The target, a bacterial stress-response A/B barrel domain-containing protein: MTGDTMIKHIVMWRLKKIEGKTKVDSGSKIETEINKLPDLIKEIKALEVGINVNPSERASDVVLVSEFESMEKLKQYQDHPEHLKVVALLQPLTEEVRVVDYEL

The starting binder, a 118-residue nanobody: EVQLVESGGGLVQAGGSLRLSCAASGFTVSDDIMGWYRQAPGKQRVVVASILGDRPLYYPDSVKGRFTISRDNAKNTVYLQMNSLKPEDTAVYYCAKIGPRYSEPAHWGQGTQVTVSS

A model of the two together, with the target as the first chain:
Amino acid sequence: MTGDTMIKHIVMWRLKKIEGKTKVDSGSKIETEINKLPDLIKEIKALEVGINVNPSERASDVVLVSEFESMEKLKQYQDHPEHLKVVALLQPLTEEVRVVDYEL
Amino acid sequence: EVQLVESGGGLVQAGGSLRLSCAASGFTVSDDIMGWYRQAPGKQRVVVASILGDRPLYYPDSVKGRFTISRDNAKNTVYLQMNSLKPEDTAVYYCAKIGPRYSEPAHWGQGTQVTVSS
């Protein structure tokens, strides 16, 4: 049947403070651009973007929670041209990025 | 070591054109995502073009149709052709090498100033 282990891919962004913009504006941009990807990249099996509602010193601002059928499929997603557009777009918005990939 | 050196900036009248160059060393430009970004005073740096291989990946609507990213593999150089320039295009322009993962930091050039007078 299936011997495949699903991969949960979790990314958390802490956003830069930008004059004339709030973190909400940058977070909404991240959310909008990432939410386009499931229609463009078949390797994505599940995807959710969350905006933090409880700020604190240790909080991140935005989270991506996504699933892939394997580490190989995750790599295909990361190398996909549509994903690479988003990576380039988000570079100037982010202060810090943390990632966890784990098996389900 | 990765190095990126921008050139070709300057003062130009609105409606004019400039071509920026980004000479790269320490890697092959065709193997990585290359981008042009700009930063106006007091504003955040934003992407204006990106390319992988021979394929442009992205232009924001504010420059689409006016700006063209390209490369020359023999010179290991990336270009930004900027046409129909507007005063709002005034900024420092940066070349960048970008990895495919969010957690990989970009490598930046020193920047080249573009000033568009009305």
């Amino acid at each position: 049947m299936t011997g495949d282990t699903m991969i949960k891919h979790i990314v958390m962004w802490r956003l830069k403070k930008i004059e004339g913009k709030t973190k909400v504006d940058s977070g909404s941009k991240i959310e909008t651009e990432i939410n386009k990807l499931p229609d463009l990249i078949k390797e994505i099996k599940a995807l959710e973007v969350g905006i933090n509602v409880n700020p604190s010193e240790r909080a991140s601002d935005v989270v991506l929670v996504s699933e892939f059928e394997s580490m190989e499929k995750l790599k295909q997603y990361q190398d996909h041209p549509e994903h690479l557009k988003v990576v380039a777009l988000l570079q100037p918005l982010t202060e810090e990025v943390r990632v966890v990939d784990y098996e389900l | 070591e990765v190095q990126l050196v921008e050139s070709g900036g300057g003062l130009v009248q609105a409606g004019g054109s400039l071509r920026l160059s980004c000479a790269a060393s320490g890697f092959t430009v065709s193997d990585d995502i290359m981008g042009w970004y700009r930063q106006a005073p007091g504003k955040q740096r934003v992407v204006v073009a990106s390319i992988l291989g021979d394929r442009p990946l992205y232009y924001p609507d504010s420059v689409k149709g006016r700006f063209t990213i390209s490369r020359d593999n023999a010179k290991n150089t990336v270009y930004l052709q900027m046409n129909s320039l507007k005063p709002e295009d005034t900024a420092v322009y940066y070349c960048a090498k970008i990895g495919p993962r969010y957690s990989e930091p970009a490598h930046w050039g020193q920047g080249t100033q573009v000033t568009v007078s009305s």

The site centred on a helical stretch of the target from Q78 to L93, with the strand residues V11 and W13 alongside. The nanobody met it with all three CDR loops and part of its framework. Residues are numbered sequentially along each chain, not by an antibody scheme. All structures and outcomes here were computed rather than measured, so real binding may differ.

Each mutant carried one or two swaps in the binder and was compared with the incumbent, the best design up to that point.

## Mutant 1: Y102F

Y102F improved predicted binding and became the incumbent. This CDR3 tyrosine had sat against target V11, W13, H83, V86 and V87. Phenylalanine kept those neighbours and added L90, while the backbones of binder E104 and A106 gained hydrogen bonds to target Q91. The largely nonpolar pocket probably suited a ring without a hydroxyl.

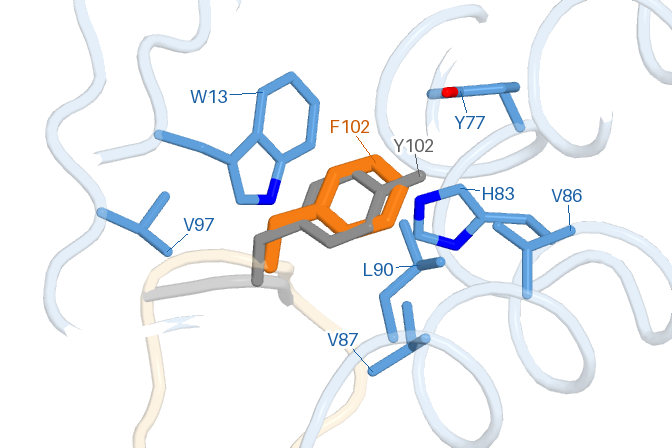
Y102F, with the old side chain gray, the new one orange and target residues, including W13, H83 and L90, blue. In every panel, a dashed line is a polar contact in that particular model; the text counts only contacts that most of the models share.

## Mutant 2: I98P+P100A

With I98P+P100A, predicted affinity decreased sharply. In CDR3, I98 had rested on target A88 and Q91, while P100 only grazed the helix. The mutant could not be placed reliably on the target. Proline at 98 may have distorted the loop, though neither swap was tested alone.

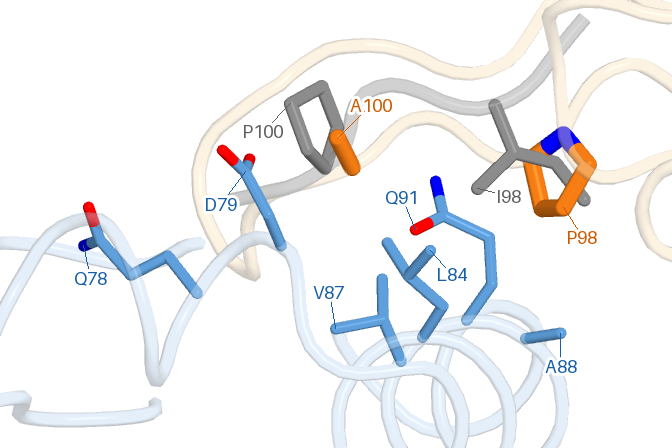
I98P+P100A beside target D79, L84, A88 and Q91.

## Mutant 3: F102H

F102H was expected to be a weaker binder. Histidine stayed against target W13, V86 and V87 and hydrogen-bonded to H83, but lost V11 and L90. The backbone bonds to target Q91 also went, as did binder R45's contact with target P92. The new polar bond apparently did not repay the lost packing.

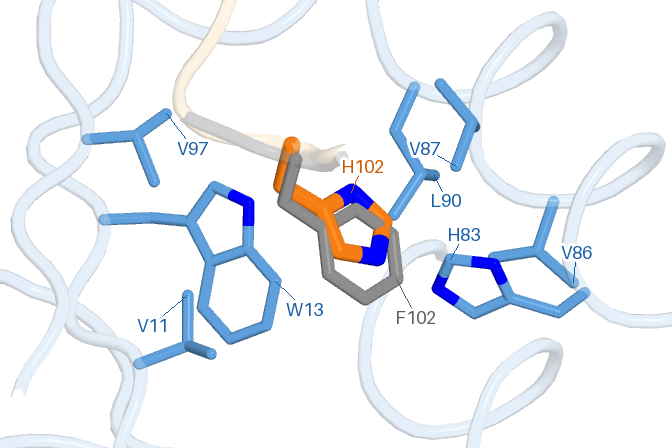
F102H among target V11, W13, H83 and L90.

## Mutant 4: F102M

F102M greatly reduced predicted binding. No dependable bound structure emerged to compare with phenylalanine's fit. Methionine is hydrophobic but flexible, which suggests that the pocket favored a flat, rigid ring as well as nonpolar character.

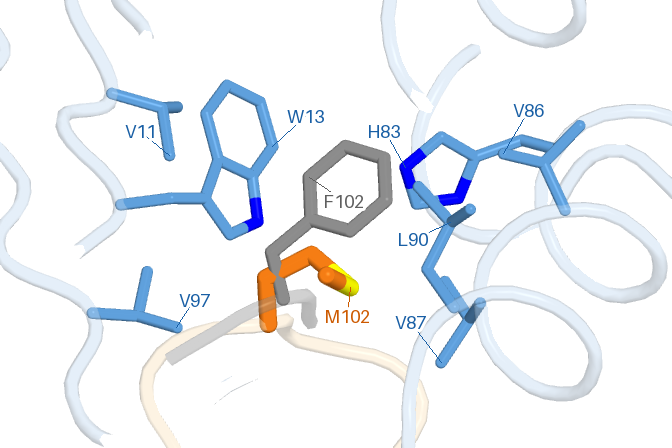
F102M with target W13, V86, V87 and L90.

## Mutant 5: P100R

Predicted affinity increased with P100R, and the swap was carried forward. Where proline had skimmed the surface, arginine formed a salt bridge with target D79 and lay against L84, although binder A106 lost its bond to target Q91. A long aliphatic stem with a positive tip plausibly suited this pairing of a leucine and an acid.

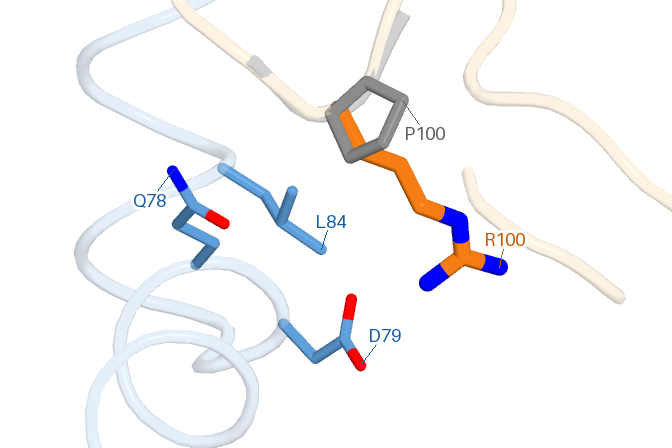
P100R near target Q78, D79 and L84.

## Mutant 6: S50F+R100Y

S50F+R100Y was expected to be a much weaker binder. In CDR2, S50 had hardly reached target A88, whereas phenylalanine pressed against L84, K85 and A88. Tyrosine at 100 still touched target D79 and L84, but without the salt bridge. Lost charge, crowding at 50 or both could have been responsible.

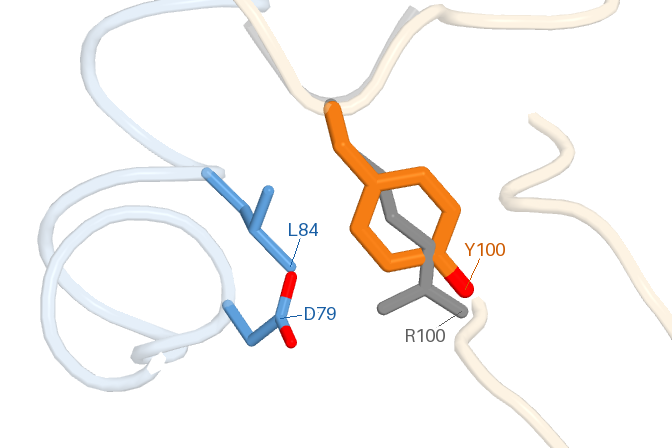
The R100Y swap beside target D79 and L84.

## Mutant 7: I33F+P105K

I33F+P105K improved predicted binding and took over as the incumbent. In CDR1, isoleucine had touched only target L84, while phenylalanine spanned L84 and A88. Binder L57 also gained contact with target P81 and L84, and binder I98 with target V87. Position 105 in CDR3 merely brushed target Q91 before and after. The contacts point to the ring covering more of the nonpolar helix face, but the swaps were never separated.

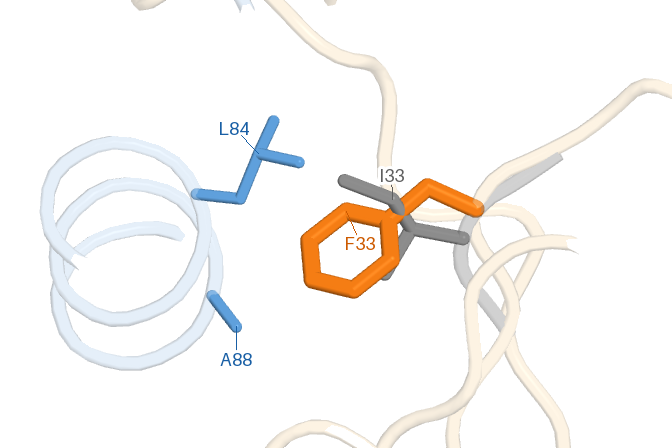
The I33F swap with target L84 and A88.

## Mutant 8: L52G+G99A

Predicted affinity decreased steeply with L52G+G99A. Glycine at 52 in CDR2 gave up a faint contact with target L84, and alanine at 99, like glycine, scarcely met target V87. Binder V47 gained target A88, but binder L57 lost target P81, and binder I98 lost both target V87 and its bond to Q91. Adding or removing a glycine changes backbone freedom, so either loop may have shifted.

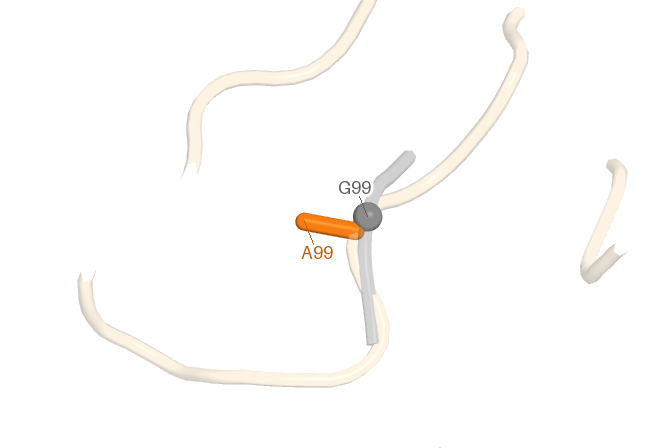
The G99A swap, with no target residue close enough to draw.

## Mutant 9: I98V+R101K

I98V+R101K left predicted binding essentially unchanged, so the incumbent stayed. Valine kept target A88 and the backbone bond to Q91 but fell short of V87. Lysine at 101 lay against target Q78 without arginine's hydrogen bond. Neither lost interaction appeared to matter much.

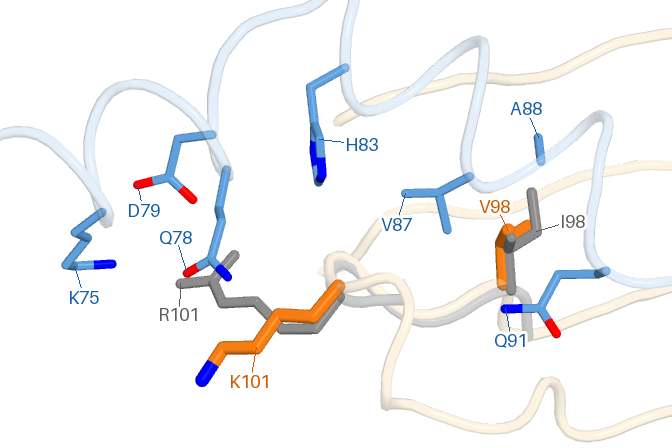
I98V+R101K alongside target Q78, V87, A88 and Q91.

## Mutant 10: R100S

Predicted binding was greatly reduced by R100S. In this incumbent, arginine leaned on target L84 and no longer showed the D79 salt bridge. Serine made only glancing contacts, although binder I98 gained packing against target Q91. Serine was probably too short to cover L84, but the contacts do not fully explain so large a drop.

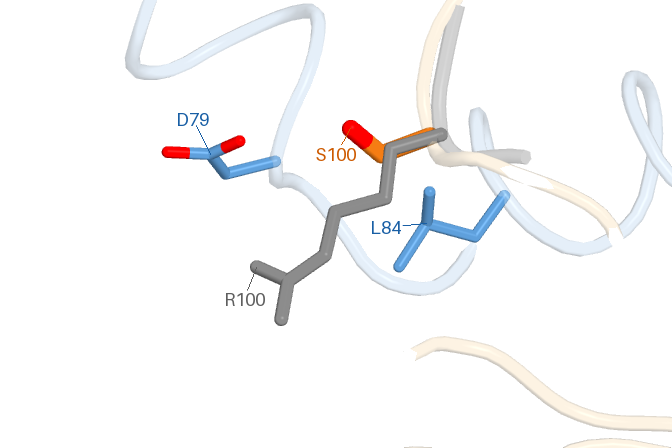
R100S next to target D79 and L84.

## Mutant 11: R55I

With R55I, predicted affinity stayed about level, and the swap was not kept. This CDR2 arginine had been at the edge of target P81, and isoleucine found no lasting partner. The position seemed to contribute little to the interface.

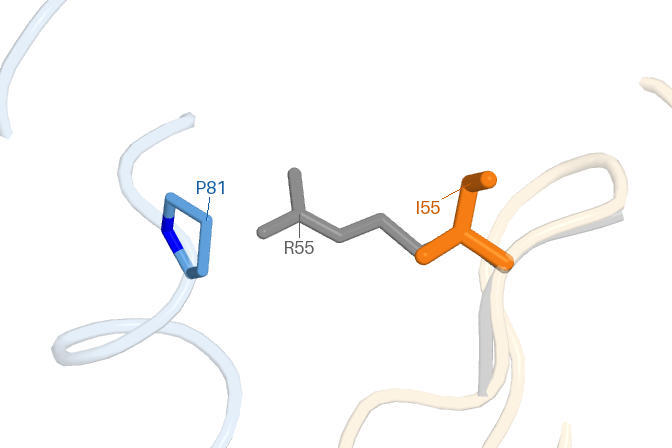
R55I near target P81.

## Mutant 12: L52W+A106H

L52W+A106H was expected to be a far weaker binder. Tryptophan engaged target L84 more fully than leucine had, and binder V47 and L57 gained contacts on the helix. Histidine still touched target Q91, but the backbone bonds to that glutamine from binder positions 98, 104 and 106 all disappeared. Extra bulk at either site may have pushed CDR3 out of register.

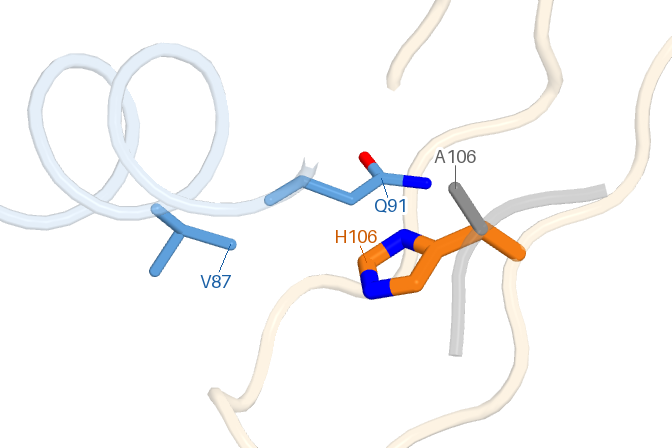
The A106H swap beside target V87 and Q91.

## Mutant 13: I98Y+G99V

I98Y+G99V sharply decreased predicted affinity. Binder I98 had fitted against target V87 and A88 and bonded to Q91, with binder G99 just reaching V87. The mutant's placement was too uncertain to read contacts from. Two larger side chains may have overfilled the start of CDR3.

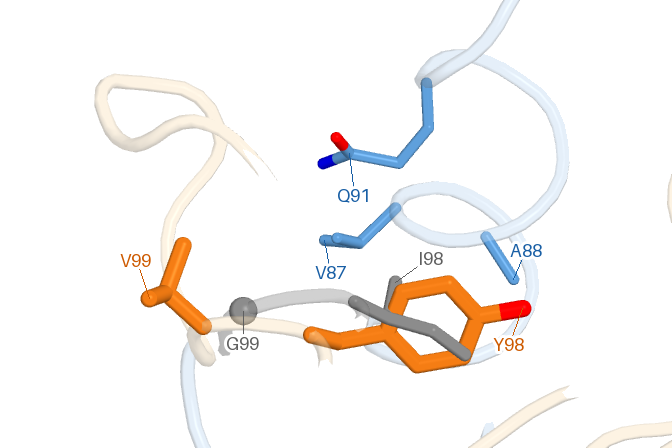
I98Y+G99V with target V87, A88 and Q91.

## Mutant 14: F33L+R100S

F33L+R100S reduced predicted binding. Leucine kept target L84 but lost A88, and serine again gave up arginine's packing against L84. Binder L57 also left target P81, and binder I98 traded its bond to target Q91 for simple packing. Thinner coverage of the helix fits the decline, though the contacts do not explain why it was milder than with R100S alone.

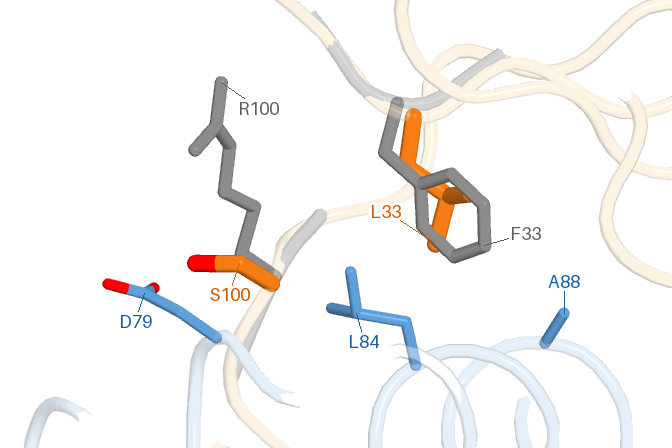
F33L+R100S near target D79, L84 and A88.

## Mutant 15: I98V

Predicted binding was about unchanged with I98V alone, and the incumbent stood. Valine again lost target V87 while retaining A88 and the backbone bond to Q91. Either branched aliphatic residue seemed adequate here.

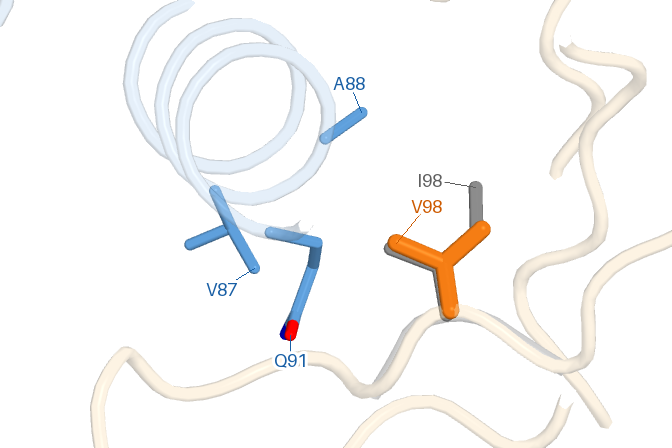
I98V beside target V87, A88 and Q91.

## Mutant 16: G99Y+S103F

G99Y+S103F brought a large decrease in predicted affinity. Phenylalanine at 103 added target V97 to serine's contact with target V99, and binder K105 bonded to the backbone of target E95. Tyrosine at 99 still only grazed target V87. Meanwhile, binder L57 and I98 lost the same contacts as in L52G+G99A. That repetition hints that the loop needed its glycine, although G99 was never changed alone.

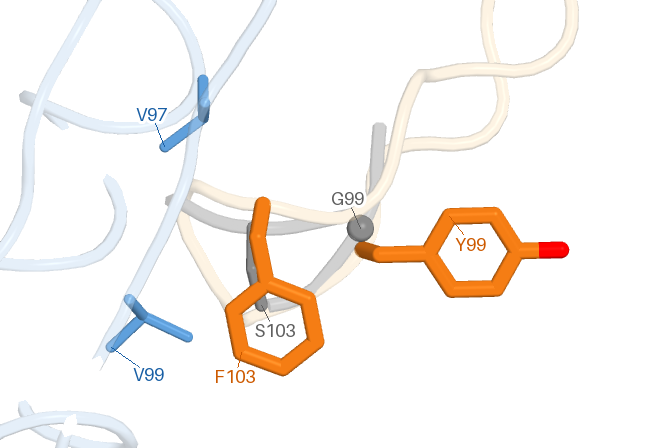
G99Y+S103F with target V97 and V99.

## Mutant 17: F102S

F102S was expected to be a weaker binder. In the incumbent, the ring reached target I34 and L64 as well as its earlier partners. Serine made only marginal contact with target V11, V97 and V99, presumably leaving the pocket unfilled. Why this cost less than methionine had in an earlier incumbent was not evident from the contacts.

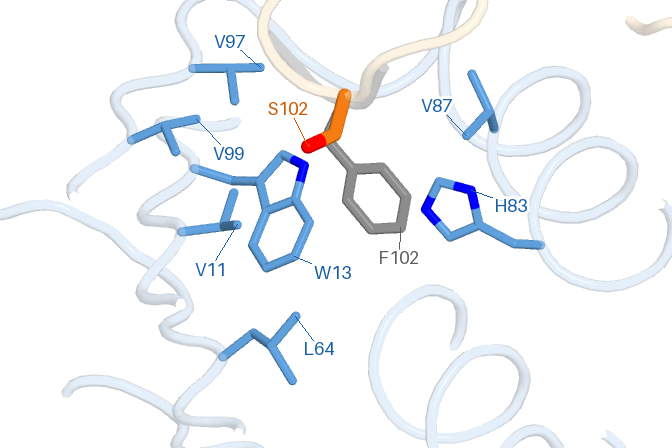
F102S among target V11, W13, L64 and V87.

## The best design

The best design was mutant 7, which carried I33F+P100R+Y102F+P105K and was expected to be a much stronger binder than the start.

Its sequence: EVQLVESGGGLVQAGGSLRLSCAASGFTVSDDFMGWYRQAPGKQRVVVASILGDRPLYYPDSVKGRFTISRDNAKNTVYLQMNSLKPEDTAVYYCAKIGRRFSEKAHWGQGTQVTVSS

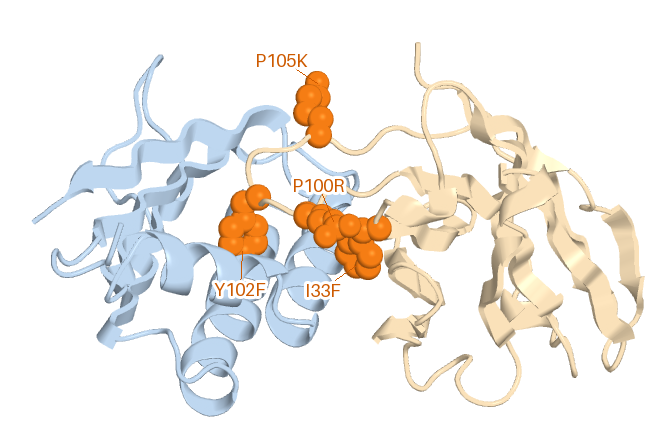
The final complex, with the target pale blue, the binder pale orange and the side chains that differ from the start as orange spheres.

## What this target wants

The predictions favored phenylalanine at binder position 102, in the hydrophobic pocket between the target's strands and helices. Tyrosine, histidine, methionine and serine all did worse. At 100, they favored arginine over proline or serine, lying across target L84 near D79. Phenylalanine at 33 covered target L84 and A88, though its benefit was seen only together with P105K.

Around these, binder Y37, V47, L57 and Y58 lined the helical stretch, while the backbone at 98, 104 and 106 bonded to target Q91. Position 98 accepted isoleucine or valine, 101 tolerated lysine, and 55 tolerated isoleucine.

The predictions disfavored mutants that replaced binder G99, put proline or tyrosine at 98, or added bulk at 50, 52 or 106, although all of those came as paired swaps. Several gained contacts and still lost predicted affinity, so preserving the fit of CDR3 appeared to matter more than enlarging the interface.